Nanobody variants against a regulator of ribonuclease activity B domain-containing protein

The target was a regulator of ribonuclease activity B domain-containing protein from Gammaproteobacteria.

Target sequence: MNFPDDTDGDVLRSLDESGFDFSKPTTIDFNIDFVSWPPHPDAISKLKEFAGAVEIYEPDEEYSGYVLFNIHQILSYELVIDTQENVTTLMAEYGGVCESWGVFS

Starting nanobody, numbered sequentially along the chain: DVQLVESGGGLVQPGGSLRLSCAASGFTFSTYTMGWFRQAPGKEREFIGAIGPNGDAWFYAVSVKGRFTISRDNSKNTLYLQMNSLRPEDTAVYYCAAGSEITTFPRRFDYWGQGTLVTVSS

Modelled complex:
Amino acid sequence: MNFPDDTDGDVLRSLDESGFDFSKPTTIDFNIDFVSWPPHPDAISKLKEFAGAVEIYEPDEEYSGYVLFNIHQILSYELVIDTQENVTTLMAEYGGVCESWGVFS
Amino acid sequence: DVQLVESGGGLVQPGGSLRLSCAASGFTFSTYTMGWFRQAPGKEREFIGAIGPNGDAWFYAVSVKGRFTISRDNSKNTLYLQMNSLRPEDTAVYYCAAGSEITTFPRRFDYWGQGTLVTVSS
Repeated sequence: MNFPDDTDGDVLRSLDESGFDFSKPTTIDFNIDFVSWPPHPDAISKLKEFAGAVEIYEPDEEYSGYVLFNIHQILSYELVIDTQENVTTLMAEYGGVCESWGVFS
Repeated sequence: DVQLVESGGGLVQPGGSLRLSCAASGFTFSTYTMGWFRQAPGKEREFIGAIGPNGDAWFYAVSVKGRFTISRDNSKNTLYLQMNSLRPEDTAVYYCAAGSEITTFPRRFDYWGQGTLVTVSS
């Protein structure tokens, strides 16, 4: 498969070369970082409406906190880009940015 | 119990080379994504790069691309970082990490080593 020459494309290319099955739905985790912690409760409510459930990871001495949601769909470059853009737009007024994702291999 | 133990750090001249190792135990090494991180004094931990279970490295930080190479030997449960053309700004504590996801998220690693110090100085 051909993927763009960027970080998201590089990860997808690595998955393809590892024999990942792009023909079936998989659980895709997305992470949201916030400029301040904790995120506004309305941000969490909107994310739950979008994704059904979220996981909240509190900050520690080395890292700020973040919020995780997942979707279960066919993995594609367009899906990860569109999801990150849509969620970033939704979270913009709360200082949230969705710019990372992952799957289990 | 999961353990990651880095080794091979030390003092090296600018322009020199160094090879770091990370010995892993307590999990199925061959199924995990492995990563290298570094933390210079007073700075946040930097994600250097990652290598998948099949030995494909898919990310290198711009600051190290072309100079550093990540590799792994699944038969020895060992992760490697070959560092060439070292610069004073490469001075840091270097950490290996292991995660069960293939991910663009630098903090999605479940297990971490204690680090090995690399000092690049004339």

All structures and binding effects described here were computed, not measured.

Variant 1. Mutating Ile102 to Gln in the binder's CDR3 was expected to hurt. The isoleucine had rested against target Leu15 and Ser105, while its backbone hydrogen-bonded to that of target Val103. The variant could not be placed reliably on the target, but a polar amide was probably a poor partner for the leucine.

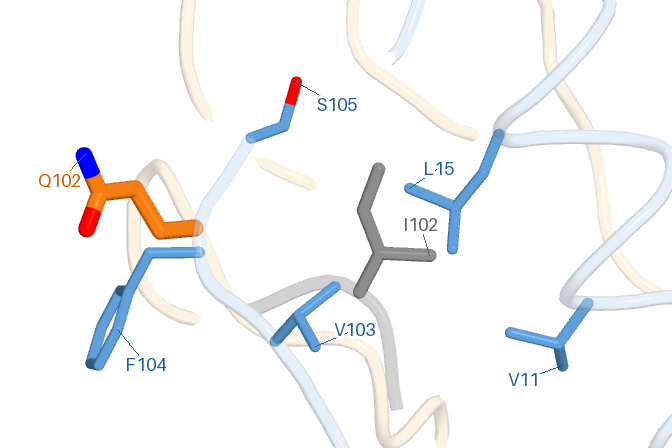
Binder Ile102 to Gln, overlaid on the earlier pose, with the old side chain gray, the new one orange, and target Val11, Leu15, Val103, Phe104 and Ser105 blue. In every panel, a dashed line is a polar contact in that particular model; the description keeps to bonds found in a majority of the models.

Variant 2. With Ser100 to Gly in CDR3, the binder came out behind in the prediction. The serine had lain against target Phe104, and the variant's position was uncertain. Glycine offered the ring no side chain and may also have loosened the loop.

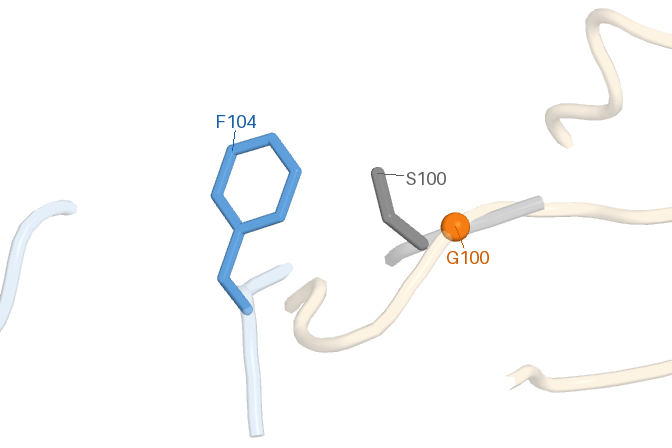
Binder Ser100 to Gly, overlaid on the earlier pose beside target Phe104.

Variant 3. The predicted effect of binder Ile102 to Pro was negative. No dependable model of the complex emerged. Proline lacks a backbone NH and restricts the chain's shape, so it may have disrupted the isoleucine's backbone pairing with target Val103 as well as its packing against target Leu15.

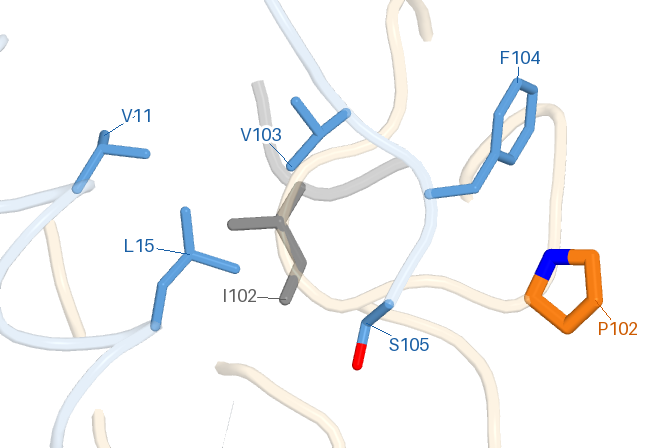
Binder Ile102 to Pro, overlaid on the earlier pose near target Leu15, Val103 and Ser105.

Variant 4. Arg107 to Gln in CDR3 was expected to give a weaker binder. The arginine had formed a salt bridge with target Asp33, leaned on target Tyr63 and Tyr66, and hydrogen-bonded to the backbone of target Ser64. The new contacts were unresolved, but the shorter, neutral glutamine presumably could not do all of this.

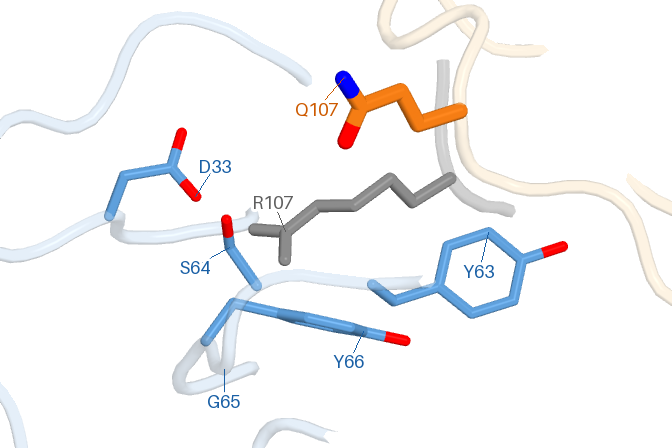
Binder Arg107 to Gln, with target Asp33, Tyr63, Ser64 and Tyr66.

Variant 5. Asp56 to Tyr in CDR2, combined with Ile102 to Arg and Thr103 to Arg in CDR3, came out behind in the prediction. Binder Asp56 had sat near the like charge of target Glu17, Ile102 against target Leu15, and Thr103 in a hydrogen bond with the backbone of target Trp101. Two long, charged side chains may have disturbed this stretch of CDR3, but the variant had no clear placement and no mutation could be blamed alone.

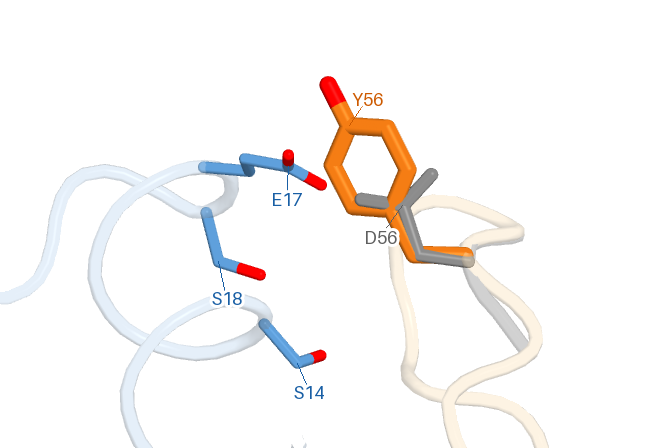
Binder Asp56 to Tyr, overlaid on the earlier pose near target Ser14, Glu17 and Ser18.

Variant 6. Glu101 to Val in the binder's CDR3 was expected to hurt. The glutamate had contacted target Val103 and Phe104 while lying near the negative charge of target Asp29. Valine removed that apparent repulsion, but its contacts could not be established. A short, branched side chain may have fitted the site less well.

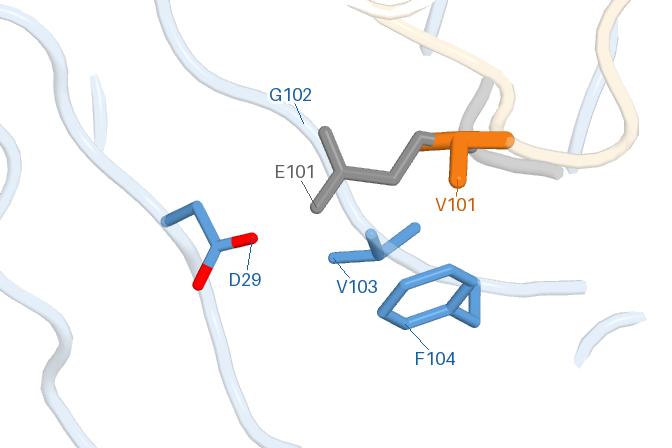
Binder Glu101 to Val, with target Asp29, Val103 and Phe104.

Variant 7. Binder Ser100 to Lys had a positive predicted effect, and this variant replaced the starting design as the incumbent. Both residues lay against target Phe104, but lysine's longer carbon chain probably covered the ring better. Elsewhere, binder framework residue Arg45 lost its packing against target Tyr63.

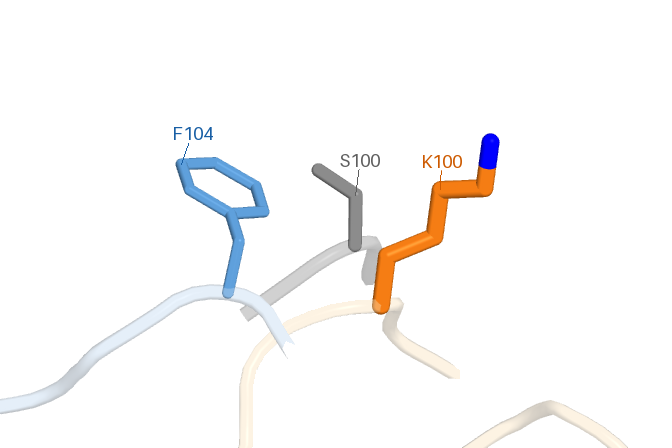
Binder Ser100 to Lys beside target Phe104.

Variant 8. Trp58 to Ser in CDR2 was expected to give a much stronger binder, and it joined Lys100 in the incumbent. In the preceding incumbent the tryptophan had only grazed target Asp10 and Ser14, and serine did the same. The differences lay elsewhere: binder Ala57 settled against target Ser14, binder Phe105 against target Asp33, and binder Arg45 hydrogen-bonded to target Tyr63. Meanwhile, binder Thr104 lost its contact with target Val11 and its hydrogen bonds to the backbone of target Trp101. Removing the bulky ring may have let the binder seat better overall.

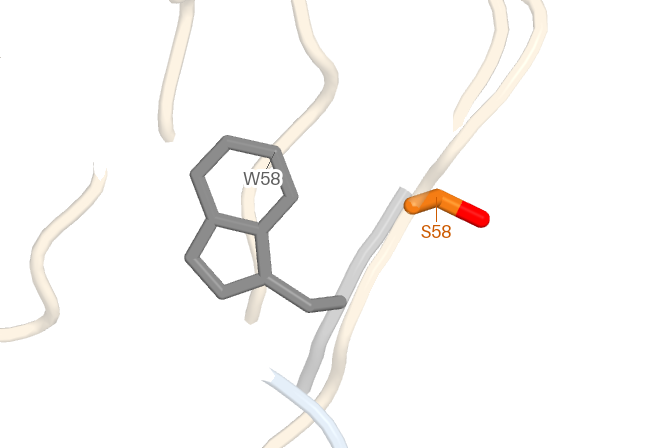
Binder Trp58 to Ser, with the old binder overlaid on the new pose and no target residue near enough to draw.

Variant 9. Ala57 to Pro in the binder's CDR2 came out about level in the prediction, so the incumbent kept alanine. Proline retained the contact with target Ser14 and also reached Leu15 and Ser18 on the same helix, while binder Glu101 gained packing against target Asp29. The contacts did not explain why this broader footprint brought no advantage.

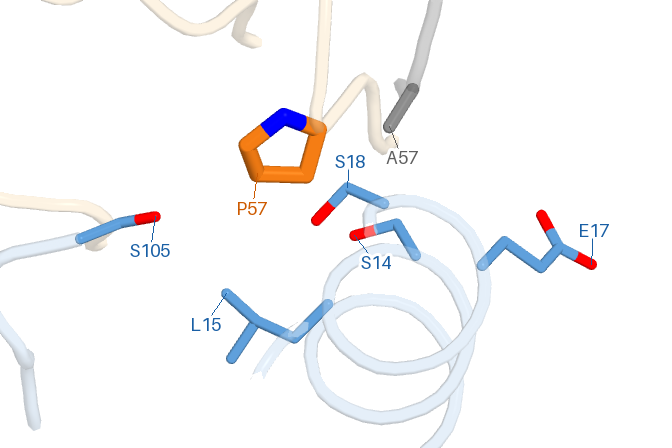
Binder Ala57 to Pro, with target Ser14, Leu15 and Ser18.

Variant 10. The predicted effect of Phe105 to Gly in the binder's CDR3 was strongly negative. The ring had covered Asn31, Asp33, Tyr66 and Ser100 on the target's strands, whereas glycine scarcely reached the last of these. Binder Arg45 and Arg107 also lost interactions with target Tyr63. New contacts from binder Glu44 to target Ser64, and from binder Thr104 to target Thr7 and Val11, apparently could not make up for the uncovered surface.

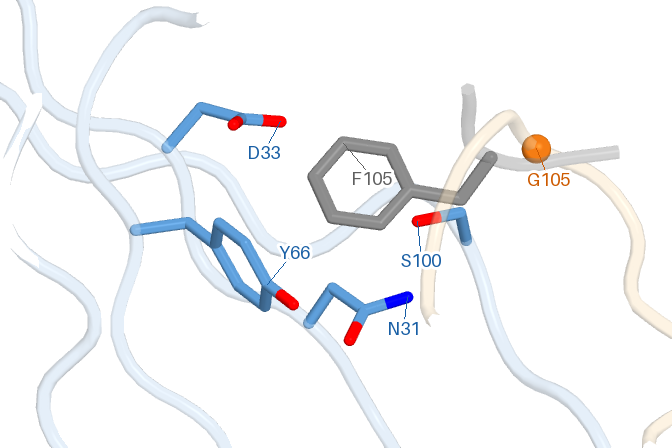
Binder Phe105 to Gly, with target Asn31, Asp33, Tyr66 and Ser100.

Variant 11. Returning binder Lys100 to Ser put the variant far behind the incumbent in the prediction. Packing against target Phe104 gave way to glancing contact with target Val103, Phe104 and Ser105, and binder Arg45 lost its hydrogen bond to target Tyr63. Together with variants 2 and 7, this suggested that position 100 needed enough side chain to cover the target's ring.

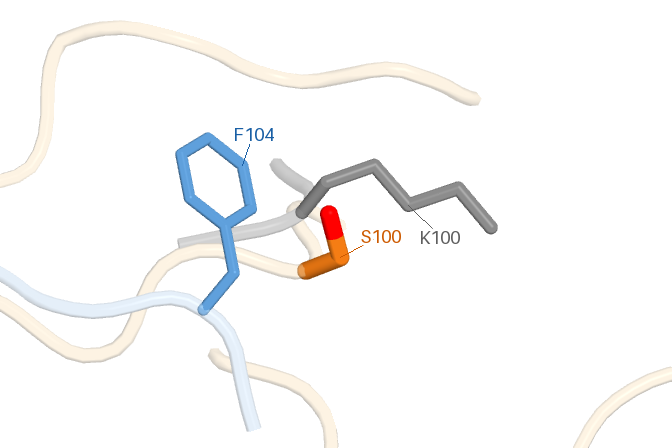
Binder Lys100 to Ser beside target Phe104.

Variant 12. Asp56 to Leu and Phe59 to Lys in CDR2, with Arg107 to Ile in CDR3, were expected to hurt greatly. In the incumbent, Asp56 had only brushed target Ser18, but Phe59 had lain across target Asp10, Val11 and Ser14. Binder Arg107, by then without its salt bridge, had still held target Tyr63, Tyr66 and the Ser64 backbone. The variant yielded no trustworthy complex. It may have weakened two separate patches at once, although the individual effects could not be separated.

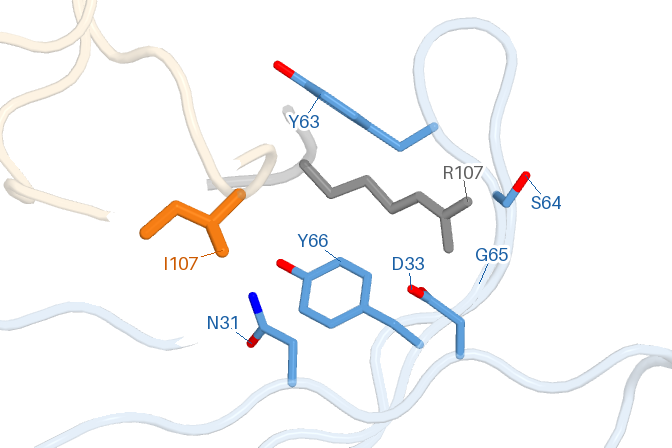
Binder Arg107 to Ile, with target Asp33, Tyr63, Ser64 and Tyr66.

Variant 13. A variant carrying Ala57 to Ile, Phe59 to Glu and Phe105 to Ser was expected to be a much weaker binder. The nanobody shifted on the target. Its residue 57 left target Ser14 for a faint contact with target Asp10, Glu59 found no lasting partner, and residue 105 kept only marginal contact with target Ser100. Binder Lys65 lost its salt bridge to target Asp10, and binder Asp56 moved near that same negative charge. Losing both aromatic rings was a plausible cause, though the mutations were judged only together.

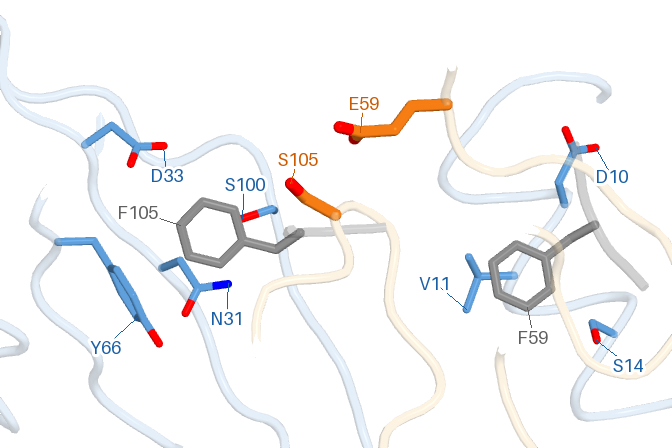
Binder Phe105 to Ser and Phe59 to Glu, with target Asp10, Val11, Ser14, Asn31, Asp33 and Tyr66.

Variant 14. Binder mutations Phe59 to Tyr, Thr103 to Asn and Phe105 to Arg together had a strongly negative predicted effect. The original residues had engaged, respectively, the target's helix around Val11, its Trp101 backbone and its strand surface around Tyr66. How the variant sat remained unclear. Loss of the binder's Phe105 ring would fit variant 10, but the other mutations could also have contributed.

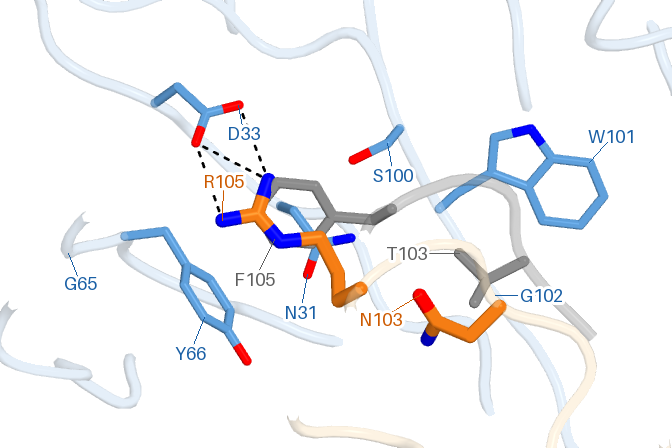
Binder Phe105 to Arg and Thr103 to Asn, with target Asn31, Asp33, Tyr66, Ser100 and Trp101.

Variant 15. Binder Glu101 to Arg came out far behind in the prediction. Arginine replaced the like-charge pairing at target Asp29 with a salt bridge and stayed against target Phe104, although it no longer rested on target Val103. These contacts did not account for so large a setback, and they showed that complementary charge alone was a poor guide here.

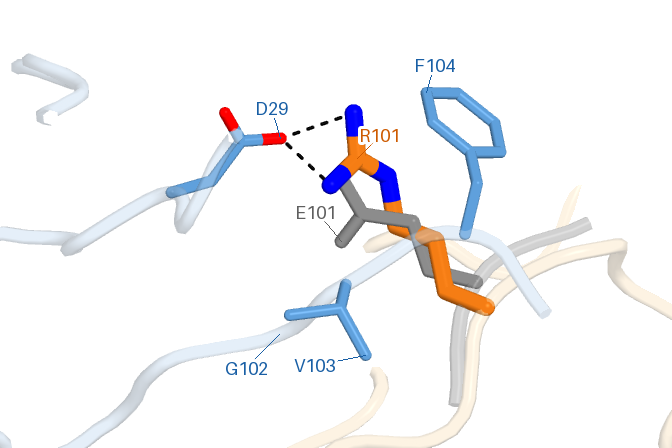
Binder Glu101 to Arg, with target Asp29, Val103 and Phe104.

Variant 16. Binder mutations Ala57 to Pro, Ser58 to Val and Lys100 to Leu were together expected to help, and all three were kept. Proline again extended the contact from target Ser14 to Leu15 and Ser18, valine only skimmed target Ser14, and leucine took over the packing against target Phe104. Binder Phe59 lost its contact with target Asp10. A nonpolar leucine plausibly suited the aromatic ring, but the gain could not be assigned to one mutation, and proline alone had been about neutral.

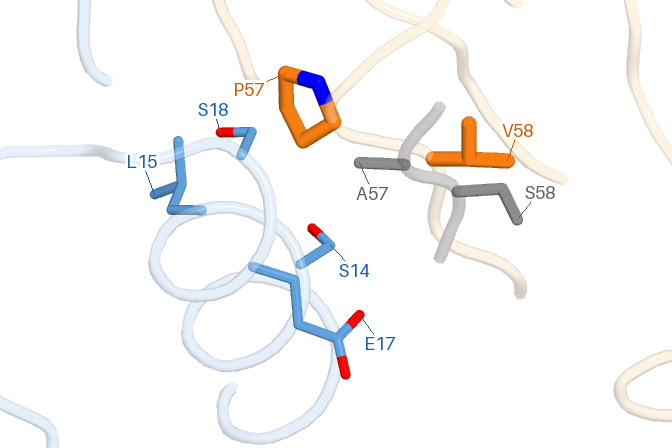
Binder Ala57 to Pro and Ser58 to Val, with target Ser14, Leu15, Glu17 and Ser18.

Variant 16 was the best design overall. It differed from the start by Ala57 to Pro, Trp58 to Val and Ser100 to Leu, came out far ahead of it in the prediction, and had a confidently modelled interface.

Final nanobody: DVQLVESGGGLVQPGGSLRLSCAASGFTFSTYTMGWFRQAPGKEREFIGAIGPNGDPVFYAVSVKGRFTISRDNSKNTLYLQMNSLRPEDTAVYYCAAGLEITTFPRRFDYWGQGTLVTVSS

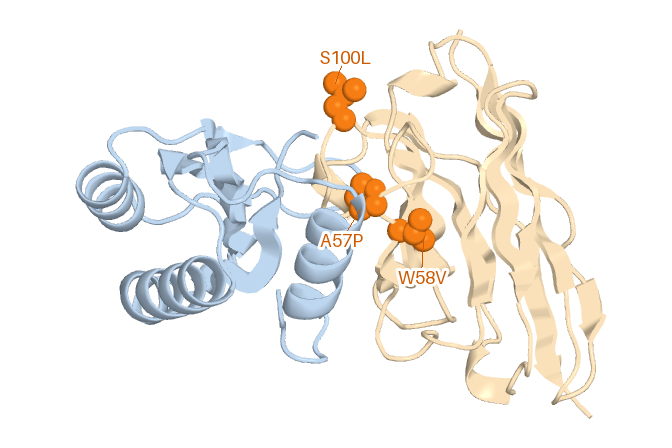
The whole final complex, with the target pale blue, the binder pale orange, and side chains that differ from the start as orange spheres.

The predictions favored an interface carried mainly by the binder's CDR3. Position 100 did best with a substantial carbon chain against target Phe104, either lysine or, in combination with other mutations, leucine. Binder Ile102 supplied nonpolar packing against target Leu15 and backbone pairing with target Val103, binder Phe105 laid an aromatic ring over the target's strands, and binder Arg107 spanned target Tyr63 and Tyr66. At binder position 101, glutamate was preferred to valine and arginine despite the nearby target Asp29.

In CDR2, the predictions favored a residue smaller than tryptophan at 58 and accepted alanine or proline at 57. Binder Phe59 lay against the target's helix and binder Thr103 bonded to the target's Trp101 backbone, but both were mutated only in combinations. The final salt bridges from binder Arg45, Lys65 and Arg108 to target Glu62, Asp10 and Asp29, respectively, were not tested directly. The predictions argued against glycine or serine at binder position 100, glutamine or proline at 102, removing the ring at 105, shortening Arg107, and reversing the charge at 101 merely to gain a salt bridge.